Scientist: The target is a methyltransferase type 11 domain-containing protein from Paenibacillaceae.

Target sequence: MDYPTLLARLGEGSAHPGGFQATKELIGQISFPRGTKVLEAGCGTGRTACYLASLGCNVTAIDRNKDMIQKAINRARISNLPVRIVQADAASIPFPDETFDAVFTESVTAFTQGSSAIREYWRVLKPKGVLYDRELAFARKLTTVQKKKLQSFYGLHHMRTVPEWLKLMSKSGFHKYSASHFTQMKQLANDNDPFQVIDHELFTKPDIVAMMMKNERLMSKFANVMGSIVITAWKA

Starting minibinder: MDLNLDIEYLSTKDGVTRYHVRLEVDEEPPIEFIMAVTDSGKAYIDEPLNIPPPEALGKTRPMIDEFLEVYAEDDE

The predicted pose of the binder on its target:
């Protein structure tokens, strides 16, 4: 088991700085009108999708991981919230052009190849639709050695600075875009998600413990340059 | 750090693509300019719109330099 696989089993949707509280703050700032058609790409266990639906959005949620999809379906059912949940890859979204008013995604695009997911976000957005994307970003360019270290452990395709993220938007069809709030990587936020089930036996295995320790060393070493950014991009 | 970086595509003419750029870092005054990116892979400030004195841009200056360098780079 590599670290990306372990992170997926541990409920990766809370890994970005500020956790779900930061997600709720962003959604509050956006202030989606009721009935807004929102696609969440990379929904994980459906926490954000269900929250959006509880605010009156018309939510469709996708994730490529079938175990995550099943957990998201269960969360929506138990919560009595109408969320359309579909197994799909963000780089090949199974909906027509110009379907959604907004695309909302957190910590997914960095794990996709090049601009493939972003082109799909642009494609499925209606004219004047908006992409909201929270992603891992770096405060400065890393050396080749630093990049190899992080890429090999985390399975990231690219180690993007904020300008590099914005250039990717211009190559994907968006003509107006912004980045705000570079937030340095902090420890995962403590939150209470009654739907999250963790296999605690994983933490007794020596190879898993070693992997968790390596992650802690890398996070500590790069804490002052690793963080997240919120990217907003408007389709013309 | 409090970062706000806004970009808007303006035009592509004669092998030059132009963008409106606004950048603000923390409490430093905002900087605003037109960036030009050539097909040959050069990026530069084509027209300054609001560029405060260098001494006011301690954090913003390095970001401008990286920003221009990134837009001059080839597609990944």
């Amino acid at each position: 088991m590599d670290y990306p696989t372990l992170l997926a089993r541990l409920g990766e949707g809370s890994a970005h700085p500020g956790g779900f509280q930061a997600t709720k703050e962003l959604i509050g700032q956006i202030s989606f009108p009721r009935g807004t058609k929102v696609l969440e790409a990379g929904c994980g266990t459906g926490r954000t999708a269900c929250y959006l639906a509880s605010l009156g959005c018309n939510v469709t949620a996708i994730d490529r991981n079938k175990d995550m999809i099943q957990k998201a379906i269960n969360r929506a059912r138990i919560s009595n919230l109408p969320v359309r949940i579909v197994q799909a890859d963000a780089a090949s979204i199974p909906f027509p052009d110009e379907t959604f008013d907004a695309v909302f995604t957190e910590s997914v695009t960095a794990f996709t190849q090049g601009s493939s997911a972003i082109r799909e976000y642009w494609r499925v957005l209606k004219p004047k639709g908006v992409l909201y994307d929270r992603e891992l970003a770096f405060a400065r360019k890393l050396t080749t050695v630093q990049k190899k270290k992080l890429q090999s452990f985390y399975g990231l395709h690219h180690m993007r600075t904020v300008p590099e993220w914005l250039k990717l938007m211009s190559k994907s069809g968006f003509h107006k875009y912004s980045a705000s709030h570079f937030t340095q990587m902090k420890q995962l936020a403590n939150d209470n998600d009654p739907f999250q089930v963790i296999d605690h036996e994983l933490f007794t295995k020596p190879d898993i413990v070693a992997m968790m320790m390596k992650n802690e060393r890398l996070m500590s070493k790069f804490a002052n340059v690793m963080g997240s950014i919120v990217i907003t991009a408007w389709k013309a | 750090m409090d970062l706000n970086l806004d970009i808007e595509y303006l035009s592509t003419k004669d092998g030059v693509t132009r963008y409106h750029v606004r950048l603000e870092v923390d409490e430093e005054p905002p900087i605003e300019f037109i960036m030009a990116v050539t097909d040959s892979g050069k990026a530069y400030i084509d027209e300054p719109l609001n560029i405060p004195p260098p001494e006011a841009l301690g954090k913003t200056r390095p970001m401008i330099d990286e920003f221009l360098e990134v837009y001059a780079e080839d597609d990944e």

All structures and binding effects here are computed, so experiments might show something different.

The first swap is E8F, on the binder's first strand, where Glu8 rests against target Lys176. What is the predicted binding consequence?

Colleague: Decline. It is a large one, and the model cannot place this variant on the target with confidence. A bulky aromatic ring may be hard to accommodate here, but there are no reliable contacts to confirm that. The starting design remains the incumbent.

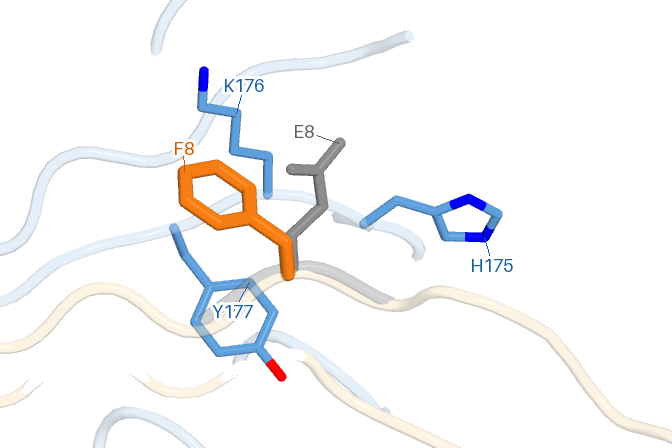
E8F laid onto the earlier design's pose near target His175, Lys176 and Tyr177, with the old side chain gray, the new one orange and target residues blue. In every panel, a dashed line is a polar contact in that particular model; the text follows the consensus of the predictions, so the two can differ.

Scientist: Binder Leu5 touches target Leu166 and shares a backbone hydrogen bond with target Ala179. Is L5I a good idea or a bad one?

Colleague: A good one: predicted affinity rises sharply, and this becomes the incumbent. Ile5 keeps both contacts. Binder Phe67 now reaches target Leu166, while binder Asp6 and Glu8 ease away from target Ser178 and Lys176. Isoleucine branches at its beta carbon and favors strands, so it may steady the pairing between the two backbones.

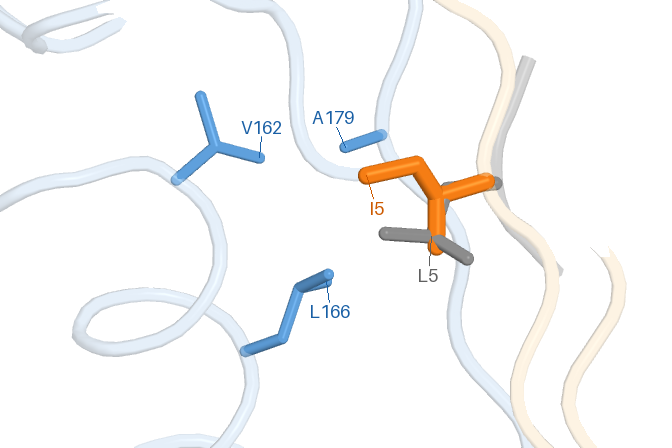
L5I with target Val162, Leu166 and Ala179.

Scientist: Binder Tyr9 lies against target His175, and their backbones hydrogen-bond. True or false: with Y9H, the binder no longer binds as well as the incumbent.

Colleague: False; it is predicted to bind about as well. His9 preserves both interactions, suggesting that a smaller ring suffices. The incumbent keeps Tyr9.

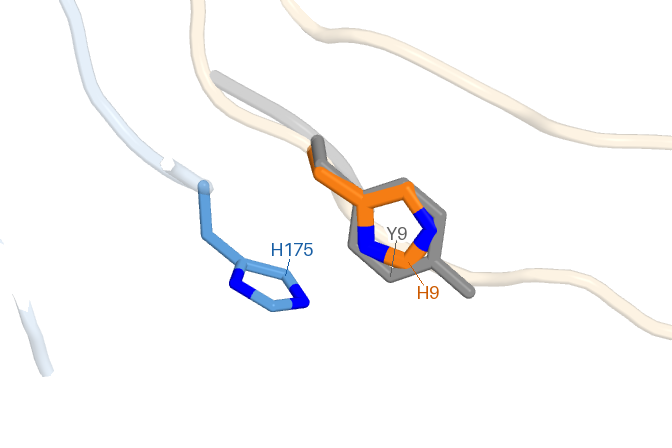
Y9H beside target His175.

Scientist: In the incumbent, Glu8 only grazes target His175 and Lys176. Any binding penalty from E8V?

Colleague: None predicted, and no bonus either, so Glu8 stays. Val8 is just as loosely engaged, and binder Met1 loses contact with target Ala139. The charge seems dispensable, which points to phenylalanine's size or shape as the earlier problem.

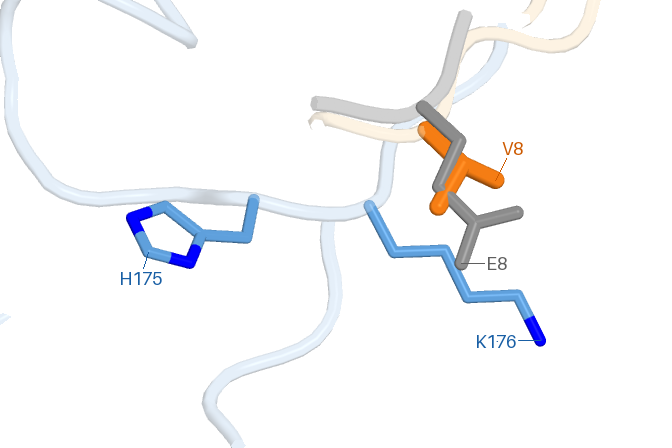
E8V near target His175 and Lys176.

Scientist: On the same strand, binder Ile7 nestles against target Leu166 and Tyr177, pairing with the latter's backbone. Say what I7D does to the interaction.

Colleague: It greatly loosens the predicted interaction, and the incumbent stands. No dependable bound arrangement emerges. Aspartate probably removes hydrophobic packing while putting a charge where shedding water is costly.

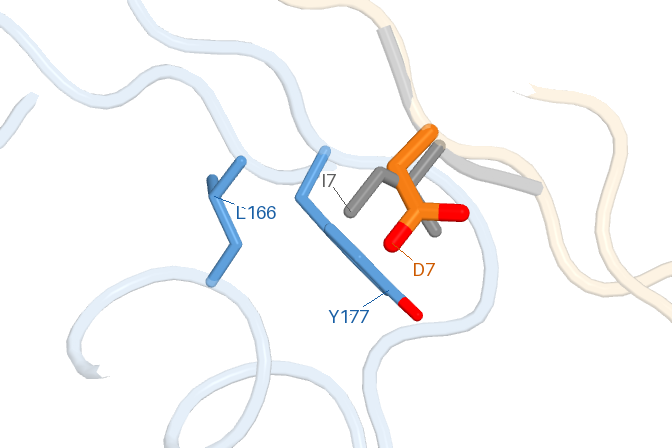
I7D with target Leu166 and Tyr177.

Scientist: On the binder's helix, Glu66 touches target Lys141, Thr161 and Pro163, and hydrogen-bonds to that threonine. A verdict on the predicted effect of E66L?

Colleague: Improvement. Leu66 joins Ile5 in the incumbent. It gives up the hydrogen bond but touches the same residues, and binder Glu69 gains contact with target Lys141. Proline's ring, threonine's methyl and lysine's carbon chain offer a nonpolar surface that plausibly suits leucine better.

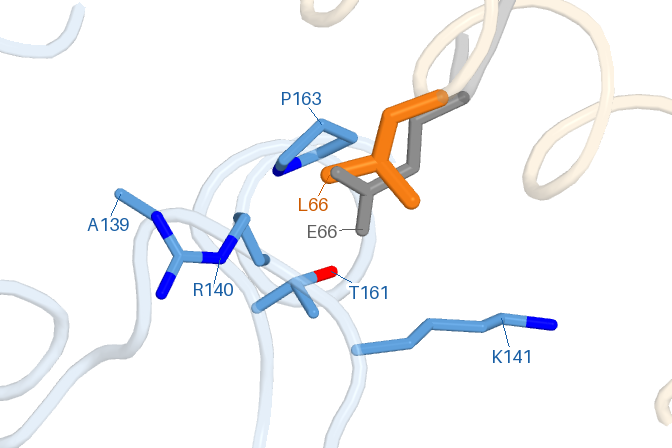
E66L among target Ala139, Arg140, Lys141, Thr161 and Pro163.

Scientist: Next door, binder Phe67 leans on target Pro163 and Leu166. F67L: good idea or bad?

Colleague: Good; modelled affinity rises, and the swap is carried forward. Leu67 keeps only the proline contact. Binder Asp6 and Glu8 return to target Ser178 and Lys176, and binder Tyr19 trades packing for a hydrogen bond with target Ser170, though binder Tyr71 loses its bond to the backbone of target Lys167. The smaller side chain may let its neighbors settle better.

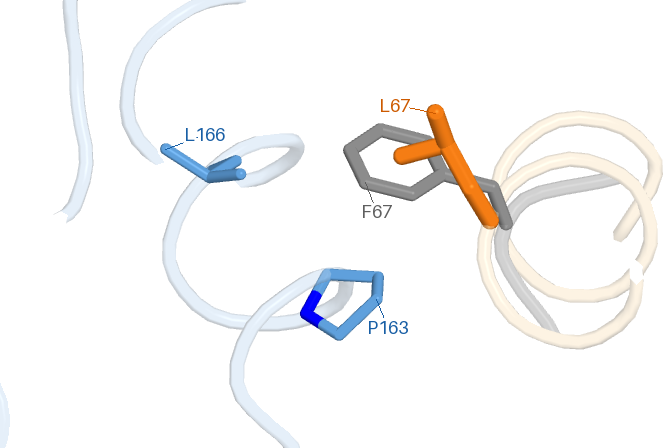
F67L with target Pro163 and Leu166.

Scientist: Binder Ile5 still meets target Leu166 and pairs with target Ala179. True or false: I5H binds less well than the incumbent.

Colleague: True, far less well in the prediction, so Ile5 stays. His5 retains those contacts and adds target Val162, but other changes include binder Tyr19 losing its bond to target Ser170 and binder Met63 leaving target Pro163. A polar ring probably fits this greasy patch poorly, even while touching more of it.

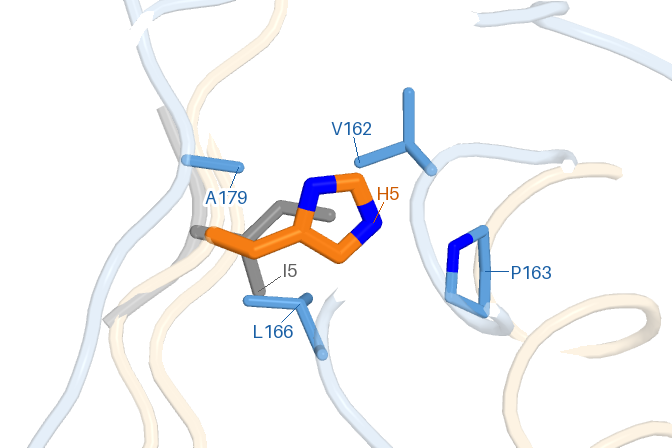
I5H amid target Val162, Pro163, Leu166 and Ala179.

Scientist: Back to binder Ile7, seated on target Leu166 and Tyr177. Any penalty from I7W?

Colleague: Yes, a large predicted penalty, and Ile7 is retained. Trp7 keeps the backbone pairing and packing with target Tyr177, even adding a hydrogen bond, but loses target Leu166. Binder Asp6 and Tyr19 also lose interactions. Together with aspartate, this suggests the site needs a compact hydrophobic group.

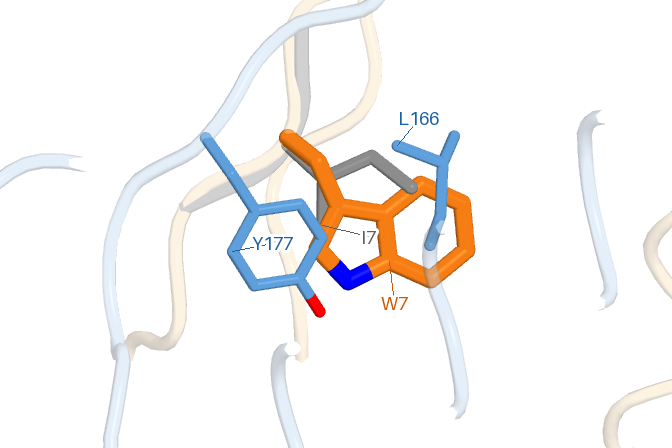
I7W with target Leu166 and Tyr177.

Scientist: Early in the strand, binder Leu3 contacts target Val162. What does L3I do to the interaction?

Colleague: Nothing notable; the modelled interaction holds, and Leu3 stays. Ile3 reaches target Ala139 and Phe182 as well as Val162. Either aliphatic shape appears adequate, and the extra contacts bring no clear gain.

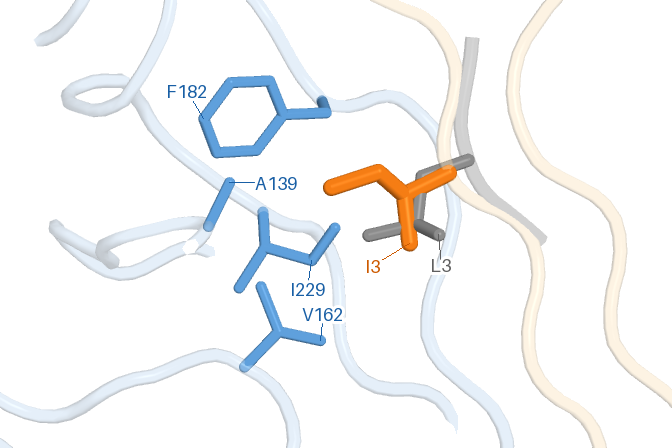
L3I near target Ala139, Val162, Phe182 and Ile229.

Scientist: Binder Val70, in the helix, sits against target Pro163, Glu164 and Lys167, with its backbone hydrogen-bonded to that lysine. Sum up the prediction for V70L.

Colleague: Decline. Leu70 loses target Lys167 altogether. Binder Glu69 and Glu73 lose their packing and salt bridge, respectively, with target Lys141, and binder Tyr19 loses its hydrogen bond. The longer side chain may nudge the helix out of place. The incumbent keeps Val70.

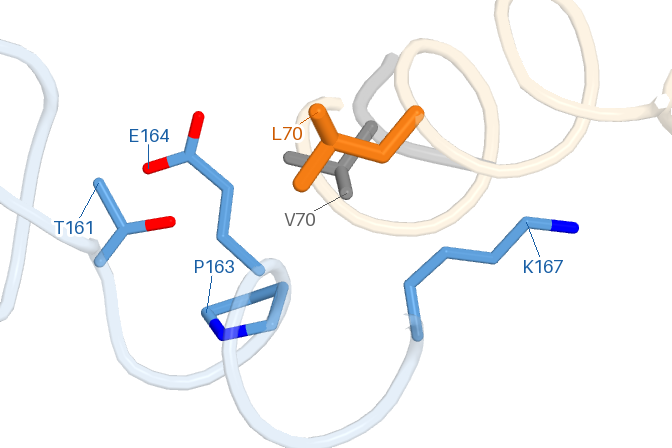
V70L with target Thr161, Pro163, Glu164 and Lys167.

Scientist: Binder Glu69 lies along target Lys141 and forms a salt bridge with it. Is E69D good or bad for binding?

Colleague: Neither, really. Predicted binding holds steady, and Glu69 stays. The shorter Asp69 hardly reaches the lysine, so that bridge probably contributes little, as is common where water competes for the charges.

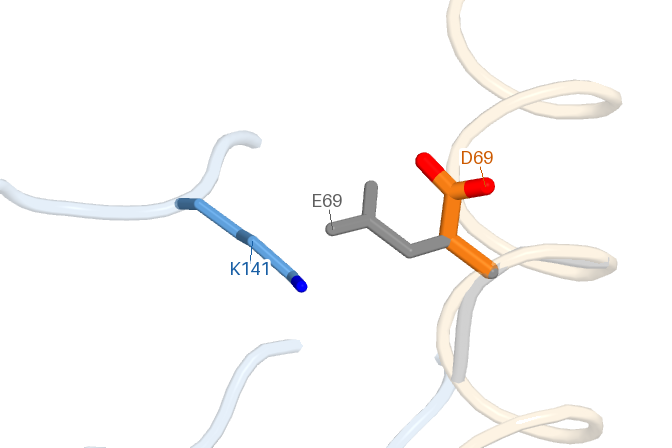
E69D beside target Lys141.

Scientist: Also in the helix, binder Met63 touches target Ala139 and Pro163. True or false: M63V weakens binding relative to the incumbent.

Colleague: False; computed binding is about equal. Val63 has no persistent target contact, and binder Met1 slips off target Ala139, so this packing looks peripheral. The incumbent is unchanged.

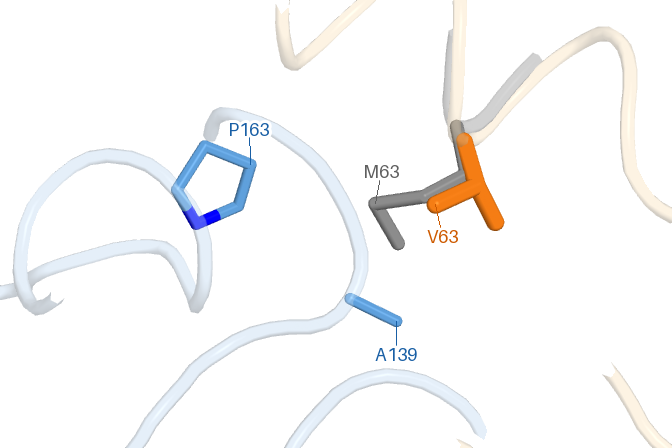
M63V near target Ala139 and Pro163.

Scientist: On the strand, binder Asn4 only brushes target Ala179 and Ser180. Does N4R carry a penalty?

Colleague: No penalty is expected, nor a bonus, so Asn4 remains. Arg4 skims the same residues and target Ser178, apparently finding no partner for its charge.

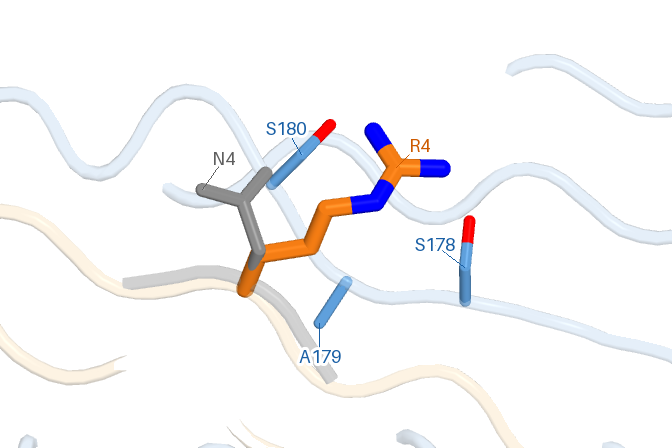
N4R alongside target Ser178, Ala179 and Ser180.

Scientist: In the binder's tail, Asp75 makes a salt bridge with target Lys167 and touches target Lys171. Say what D75N does to the interaction.

Colleague: Very little; it holds in the prediction, and the swap is not adopted. Neutral Asn75 makes no lasting contact with the target. The tail may be too mobile for its charge pairing to matter much.

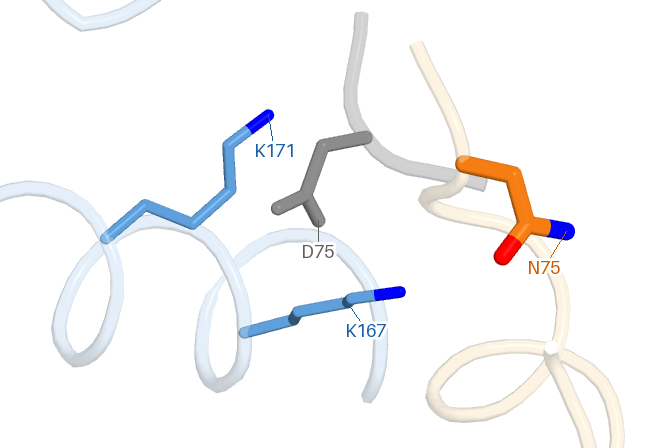
D75N near target Lys167 and Lys171.

Scientist: L3N replaces the binder leucine resting on target Val162. What is the predicted consequence?

Colleague: Decline. Asn3 gains a backbone hydrogen bond with target His181 but loses the valine contact. Since isoleucine is tolerated, hydrophobic packing seems more valuable here than the added bond. Leu3 stays.

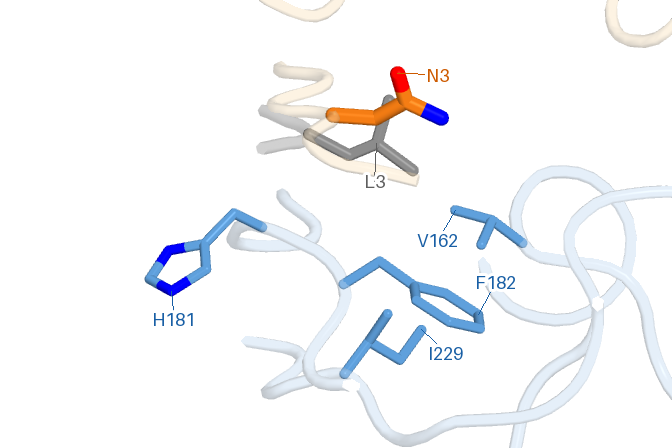
L3N with target Val162, His181, Phe182 and Ile229.

Scientist: In the tail, binder Glu73 forms a salt bridge with target Lys141 and a backbone hydrogen bond to target Lys167, but sits near the like-charged target Glu164. E73H: good idea or bad?

Colleague: Neither; modelled binding is steady, and Glu73 remains. His73 has no stable hold on the target, and binder Asp75 leaves target Lys171. Lost attraction may be offset by relieved repulsion, or both may be weak.

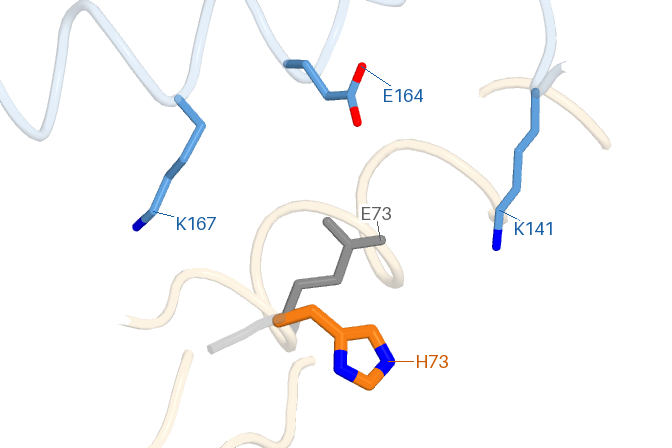
E73H near target Lys141, Glu164 and Lys167.

Scientist: In the helix, binder Tyr71 presses against target Lys167 and hydrogen-bonds to target Tyr177. True or false: Y71F binds less well than the incumbent.

Colleague: False; it is expected to bind about as well, so Tyr71 stays. Phe71 loses the bond to target Tyr177, but touches target Leu166 and Lys167 and bonds to that lysine through its backbone. The hydroxyl appears optional.

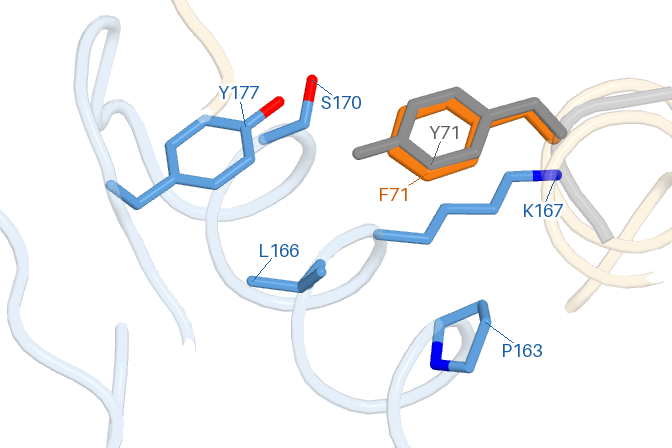
Y71F among target Pro163, Leu166, Lys167, Ser170 and Tyr177.

Scientist: Which design comes out best overall?

Colleague: The one carrying L5I+E66L+F67L, which is predicted to bind far better than the start.

Its sequence: MDLNIDIEYLSTKDGVTRYHVRLEVDEEPPIEFIMAVTDSGKAYIDEPLNIPPPEALGKTRPMIDLLLEVYAEDDE

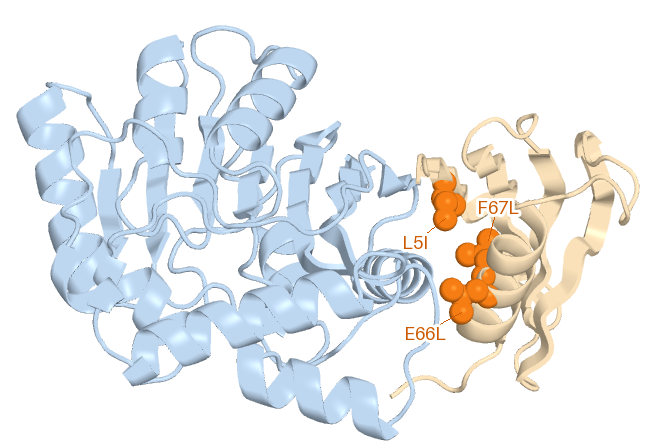
The whole final complex, with the target pale blue, the binder pale orange and side chains that differ from the start as orange spheres.

Scientist: So what does this target want from a binder?

Colleague: The predictions favor a strand that pairs with the backbone of target His175, Tyr177 and Ala179 while laying compact hydrophobic side chains on target Val162, Leu166 and Tyr177. Among the residues tried, that means isoleucine at binder positions 5 and 7, and leucine or isoleucine at 3. Alongside it, they favor a helix covering target Pro163 with modest aliphatic groups: leucine at binder positions 66 and 67, and valine at 70.

They disfavor polar replacements at binder positions 3, 5 and 7, and extra bulk such as tryptophan at 7, phenylalanine at 8 or leucine at 70. Binder positions 4, 9, 63 and 71 tolerate the swaps tried, and the salt bridges from 69, 73 and 75 each appear dispensable when removed singly. Predicted binding seems to depend more on well-sized hydrophobic side chains than on extra hydrogen bonds or charge pairs at the rim.